# Designing a minibinder for an Activator of HSP90 ATPase 1 family protein

Our target is an Activator of HSP90 ATPase 1 family protein from Actinomycetes, possibly a single domain of it.

Target sequence: MSPTPTGRLLGDDLVLTRTFRAPIDDVWASMTESDRTARWFGPWRGEPGPGRVIKVQMAHEEGRPWMDMTIDACEPPRRLAVCAGEETDRWRLEMTLAEAAGVTTLTFTQHLTTLDGVGEVGPGWEYYLDALVAARADAPMPSFDDYYPSLKEHYESQR

Starting binder: SEDEKFEEKVFKKLKKFLGDKMSPEELRKFIRKNFKKFLKRKGLKGFEDMSSKERREFIRELFEKLGLKPFPGMMQILNISR

Predicted complex (target, then binder):
């Protein structure tokens, strides 16, 4: 069963949202505490903070590689901006939280340098954000086979 | 050369996912051999003649030959640019 894609291209920004009936600080913890991130993306280690580099394991990737991730901004509980990789193939990611009426909205943005390959990028983030939702609900993790290539056209059609 | 720079970027990306399953020497030879075959098949003289789509196609072919299944982060590898 293929999930319904949610992501949109707004210029060179890939934007996805998820909502949680939960306090903003609890959702923030899911995104920032290593034991919590381990459940949907991967654990991390190192001394965190703006300008600092941490090591994050991509536990759901083939080979479970470790990558360096630079924290560009960290404004608890509302904003985390990070980048990973070097040169032209890096992630430039921003995650924001806003709470209203008992609901916390996560907005995930990747600032793209090119729209080439967006049909691969988009399904990847759909998967990871659904993995976050599943982890918080103690539900089974999604299978990436359900996201790619089935969601590719959703992103390619927006170019 | 630009070809060698591209091959090295591909090597560094693939090494992360292969760990110790293939020696650095074996992986470099594998990449170079397949890169030369790809350029010849496409009628391209080198990396600088490749489009972004052709770069992704080449890397996708390497994944297939290495038996690597699609995974969420593959776009970092497929999105190698100049």
């Amino acid at each position: 069963m293929s999930p319904t894609p949610t992501g949109r291209l707004l210029g060179d920004d890939l934007v996805l949202t998820r909502t949680f009936r939960a306090p903003i600080d609890d959702v923030w913890a899911s995104m920032t505490e290593s034991d919590r991130t381990a459940r949907w993306f991967g654990p991390w280690r190192g001394e965190p903070g703006p300008g600092r580099v941490i090591k994050v394991q991509m536990a759901h990737e083939e080979g479970r590689p470790w990558m360096d991730m630079t924290i560009d901004a960290c404004e608890p509980p509302r904003r985390l901006a990070v980048c990973a990789g070097e040169e032209t193939d890096r992630w430039r990611l921003e995650m924001t939280l806003a709470e209203a009426a008992g609901v916390t909205t996560l907005t995930f943005t990747q600032h793209l340098t090119t729209l080439d390959g967006v049909g691969e990028v988009g399904p990847g983030w759909e998967y990871y954000l659904d993995a976050l939702v599943a982890a918080r609900a103690d539900a089974p993790m999604p299978s990436f086979d359900d996201y790619y290539p089935s969601l590719k056209e959703h992103y390619e059609s927006q170019r | 050369s630009e070809d060698e720079k591209f091959e090295e970027k591909v090597f560094k990306k693939l090494k992360k996912f292969l760990g110790d399953k293939m020696s650095p020497e074996e992986l470099r030879k594998f990449i170079r051999k397949n890169f030369k075959k790809f350029l010849k098949r496409k009628g391209l003289k080198g990396f600088e003649d490749m489009s972004s789509k052709e770069r992704r196609e080449f890397i996708r072919e390497l994944f297939e030959k290495l038996g690597l299944k699609p995974f969420p982060g593959m776009m970092q590898i497929l999105n190698i640019s100049r």

Every structure here is computed, and every statement about binding is a prediction from those models rather than a measurement.

## Beside the target's Glu61 loop

We begin with two substitutions in the binder, K16L and F71G. Lys16, in the first helix, grazes target Pro65, while Phe71, in a loop, rests against target Glu61 and Glu62. The result is likely a better binder, and it becomes our baseline.

Leu16 packs on Pro65, Gly71 makes a backbone hydrogen bond to Glu61, and the pose shifts. Leucine plausibly suits the nonpolar proline ring, and glycine may let the backbone approach, but we cannot divide the credit.

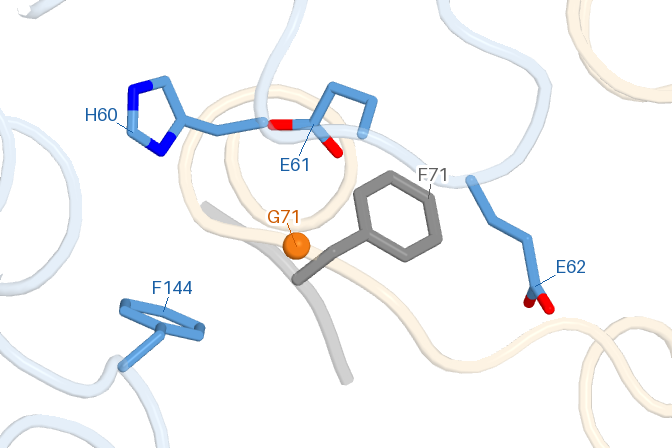
F71G with target His60, Glu61, Glu62 and Phe144, showing the old side chain in gray, the new in orange and the target's residues in blue. Each close-up shows one of several predicted models, with close polar atoms joined by dashes; the discussion ignores those that don't recur across predictions.

## The binder's third helix

Next is E54D, at a glutamate with no lasting target contact. This variant will presumably bind on par with the baseline, which we keep. Aspartate makes no steady contact either, so shortening the side chain while preserving its charge seems immaterial.

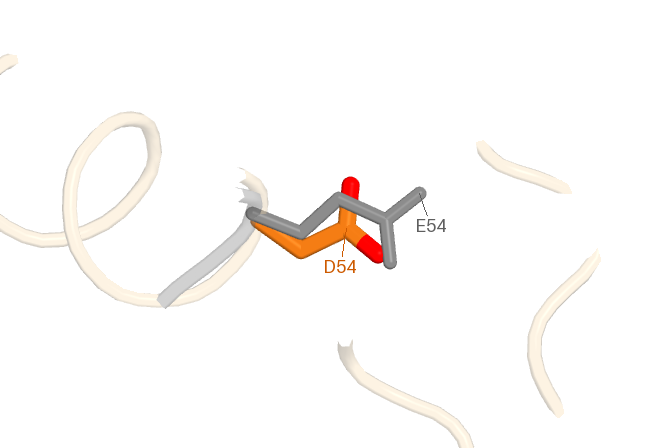
E54D, with no target residue near enough to draw.

R60K replaces an arginine that forms a salt bridge with target Glu120. Our model estimates essentially unchanged binding, so Arg60 stays. Lysine gives up the bridge, hydrogen-bonds to target Tyr148 and sits near the like charge of target Lys152. The gains and losses may roughly cancel.

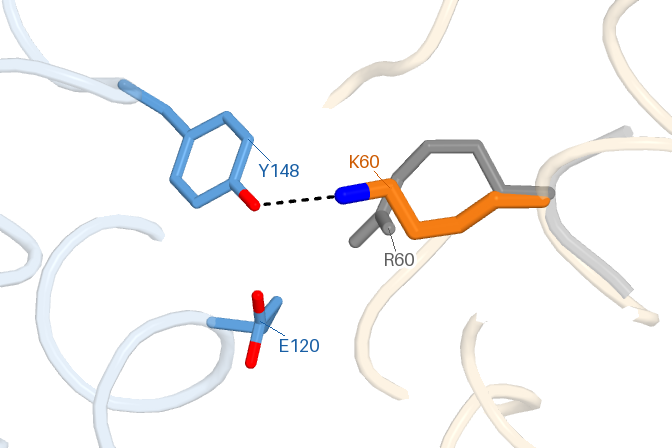
R60K with target Glu120 and Tyr148.

Now take R56Q with M74E. Arg56 packs on target Gly117 and pairs with Glu120; Met74, in the fourth helix, hydrogen-bonds through its backbone to target Glu61. The predicted verdict is a loss, and we keep neither.

Gln56 only brushes Glu120. Glu74 retains the backbone bond but puts a negative charge beside Glu61. Repulsion is a reasonable suspect, though the lost salt bridge may contribute.

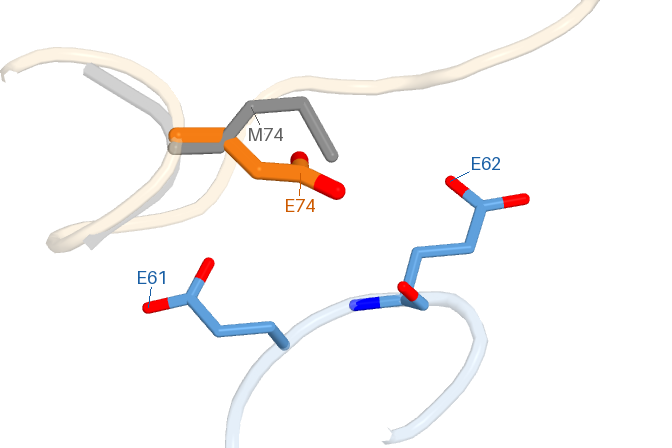
M74E with target Glu61 and Glu62.

F63M changes a phenylalanine that has no steady contact with the target. It likely makes a better binder, and we carry it forward.

Methionine makes no steady contact either, so the contacts at this position offer no explanation. Elsewhere, binder Lys21 and Arg56 gain salt bridges to target Glu62 and Asp116, respectively, while Gly71 loses its backbone bond. Perhaps the flexible side chain lets the helices settle differently.

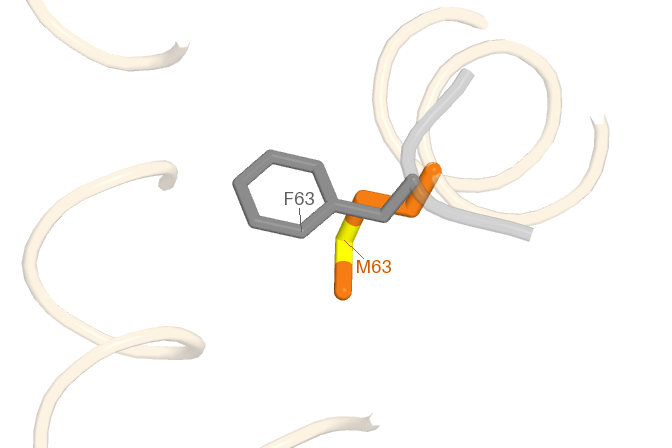
F63M, with no target residue within drawing range.

## The loops flanking the fourth helix

With P72L we reach a loop proline nestled against target Glu61, Gly124, Tyr127, Tyr128 and Phe144. The variant will presumably bind far more weakly, so proline stays.

Leucine keeps Gly124 and Tyr128, reaches target Trp91 and Trp125, and bonds to Glu61 through its backbone. But it leaves Tyr127 and Phe144, and binder Leu16, Phe17 and Leu68 all lose packing contacts. Proline's compact, rigid ring may both fit this aromatic pocket and hold the loop in shape.

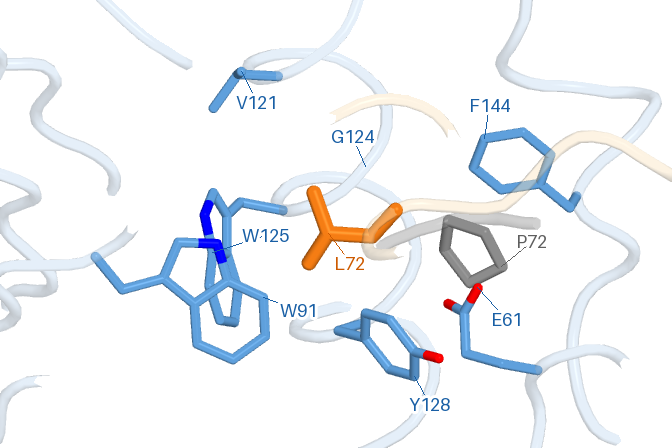
P72L with target Glu61, Trp91, Val121, Gly124, Trp125, Tyr128 and Phe144.

G71L and N79H come together. Gly71 now lightly touches target Glu61 and Phe144, and Asn79 hydrogen-bonds to the backbone of target Asp116. Our model estimates sharply diminished binding, and both are dropped.

Leu71 packs on Glu61 and Glu62, much as the original phenylalanine does, while His79 loses the hydrogen bond. Bulk at 71 may be unwelcome, or the small amide at 79 may matter; this variant cannot separate the two.

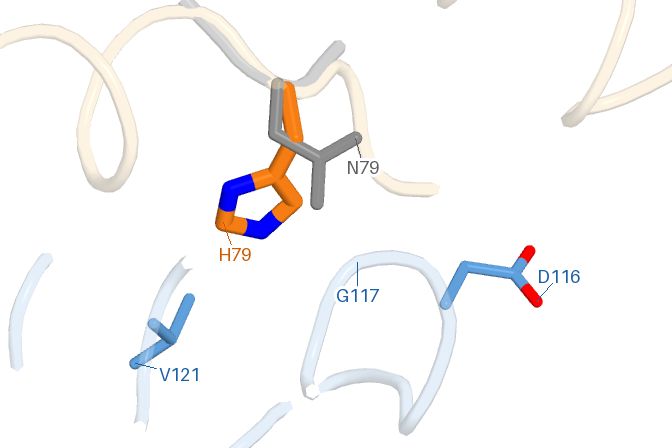
N79H with target Asp116, Gly117 and Val121.

Consider L68E, at a loop leucine lying against target Glu62. The prediction is a large loss, leaving the baseline as it is. The new carboxylate sits close to that of Glu62, binder Lys21 loses its salt bridge there, and binder Phe17 comes off target Glu61 and Pro65. Like charges probably unsettle this whole patch.

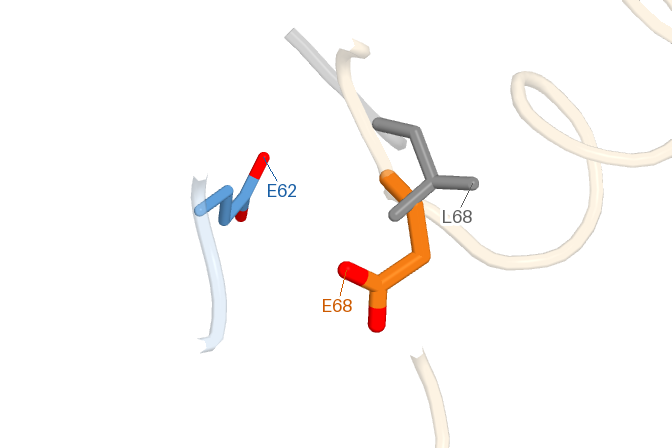
L68E with target Glu62.

## The first and fourth helices

K9F replaces a first-helix lysine with no persistent target contact. This is likely a poorer binder, and we set it aside. Phenylalanine finds no steady partner, and the salt bridge from binder Arg56 to target Asp116 disappears. The local contacts do not explain the result, although losing a positive charge near an acidic target could matter.

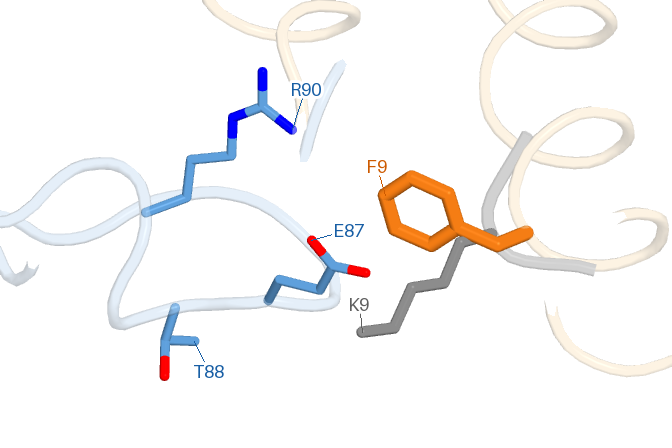
K9F with target Glu87, Thr88 and Arg90.

M74F and Q76F both alter the fourth helix. Met74 packs on target Glu62 and bonds through its backbone to Glu61. Gln76 hydrogen-bonds to target Trp91 and Gln110, and packs on Trp91 and Val121. We expect much weaker binding from this variant, and retain neither substitution.

Phe74 lies instead against target Glu120 and Tyr148, without the backbone bond. Phe76 packs on target Met67 and Trp91, but its ring cannot reproduce the amide's hydrogen bonds. Added packing apparently fails to repay the lost polar contacts, though either substitution could be responsible.

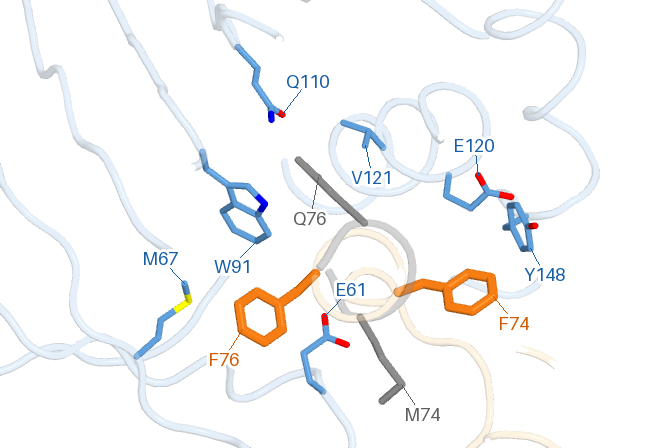
Q76F and M74F with target Glu61, Met67, Trp91, Gln110, Glu120, Val121 and Tyr148.

F17G removes a first-helix ring that rests on target Glu61 and Pro65. Our model estimates a steep drop in binding, so Phe17 remains. Glycine just skims target Glu62, and binder Leu68 and Pro72 also lose contacts with that loop. The ring probably supports several neighboring interactions, and glycine may destabilize the helix too.

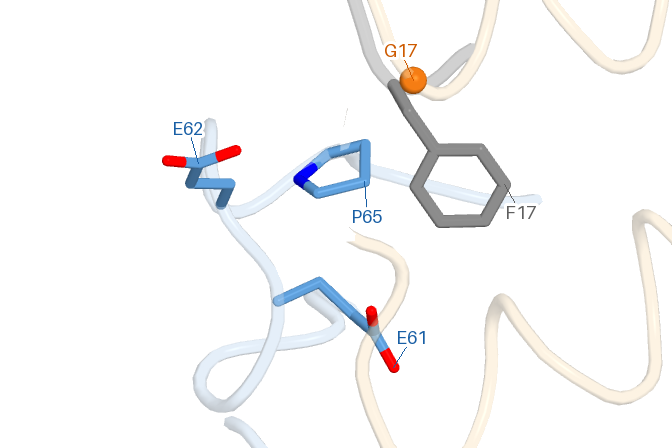
F17G with target Glu61, Glu62 and Pro65.

G73K adds a long side chain where the fourth helix begins, at a glycine whose backbone bonds to target Glu61. The predicted verdict is a heavy loss, and glycine stays.

Lysine keeps that bond, adds another to the backbone of target Val121, and packs on target Met58, Trp91, Trp125 and Tyr128. Yet binder Pro72 loses Glu61 and Gly124. The likely cost is crowding, along with burying a charge among largely nonpolar residues. More contacts need not mean a better fit.

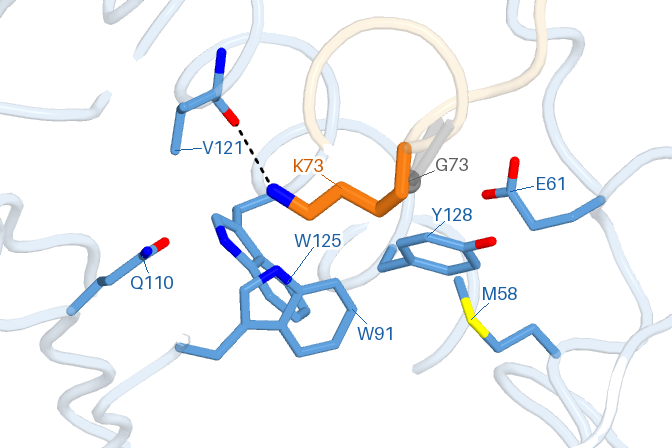
G73K with target Met58, Glu61, Trp91, Gln110, Val121, Trp125 and Tyr128.

## The third helix and the loop that follows

R56F replaces the arginine that now pairs with target Asp116 and packs on Glu120. It is likely on par with the baseline, so we keep arginine. Phenylalanine preserves the packing without the salt bridge, suggesting that this charge is dispensable. That makes M74E the stronger suspect in the earlier R56Q pair, though the residue and baseline differ.

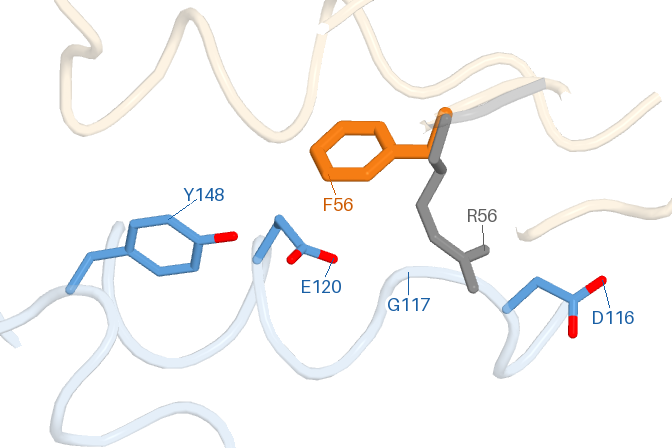
R56F with target Asp116, Gly117, Glu120 and Tyr148.

P72K returns to the proline held among target Glu61, Gly124, Tyr127, Tyr128 and Phe144. This variant will presumably show far weaker binding, and is not adopted. The model finds no reliable placement for it, so we cannot describe new contacts. As with leucine, losing the ring's shape and rigidity may be the problem, here with a charge to accommodate as well.

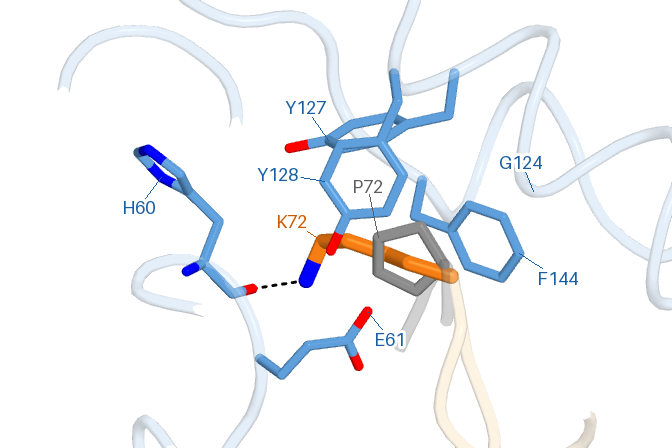
P72K with target His60, Glu61, Gly124, Tyr127, Tyr128 and Phe144.

E64K reverses the charge of a third-helix residue with no stable target contact. Our model estimates improved binding, and the substitution joins the baseline.

Lysine has no steady partner either. However, binder Pro70 gains packing on target Phe144 and Tyr148, and binder Gln76 adds a backbone-to-backbone hydrogen bond with target Glu120. The effect looks indirect, perhaps a small repositioning or a more favorable overall charge against an acidic surface.

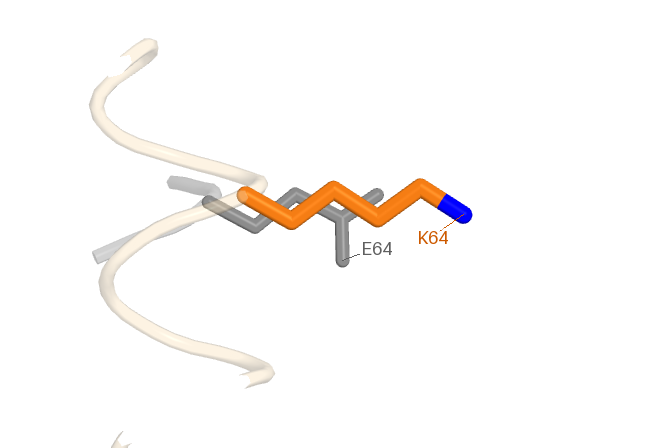
E64K, with no target residue close enough to show.

## The assembled complex

The best design carries K16L, F63M, E64K and F71G. It is predicted to bind far better than the starting design, with a confidently modelled interface.

Final binder: SEDEKFEEKVFKKLKLFLGDKMSPEELRKFIRKNFKKFLKRKGLKGFEDMSSKERREFIRELMKKLGLKPGPGMMQILNISR

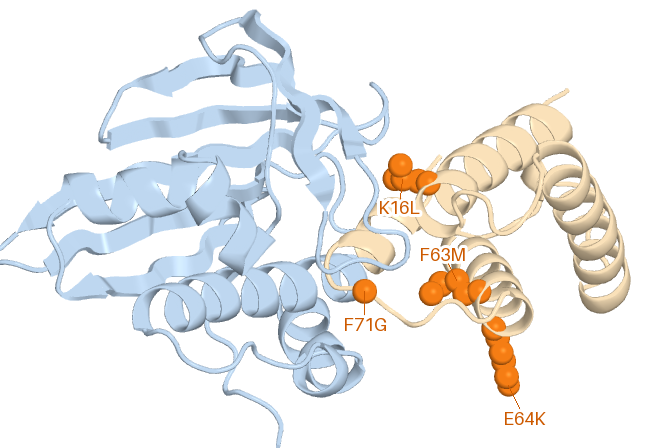
The final complex, with the target in pale blue, the binder in pale orange and side chains that differ from the start as orange spheres.

## What this target wants

The predictions favor a compact turn at the center of the interface: proline at binder position 72, against target Tyr127, Tyr128 and Phe144, then glycine at 73, with the backbones of 73 and 74 bonding to target Glu61. Longer side chains at 72 or 73 fare badly even when they add contacts.

Along the target's loop from Glu61 to Pro65, the models favor nonpolar side chains, notably binder Phe17 and Leu68. Leu16 and Gly71 are supported as a pair. Avoid stripping the ring from 17 or placing an acid at 68, and probably at 74.

Binder Gln76 hydrogen-bonds to target Trp91 and Gln110, and Asn79 to the backbone of target Asp116. Both amides seem worth preserving, as does Met74, though each is changed only alongside another substitution.

Binder positions 56 and 60, facing target Asp116 and Glu120, are more forgiving, accepting phenylalanine and lysine respectively. Away from direct contact, the predictions favor methionine at 63, lysine at 64, and lysine over phenylalanine at 9.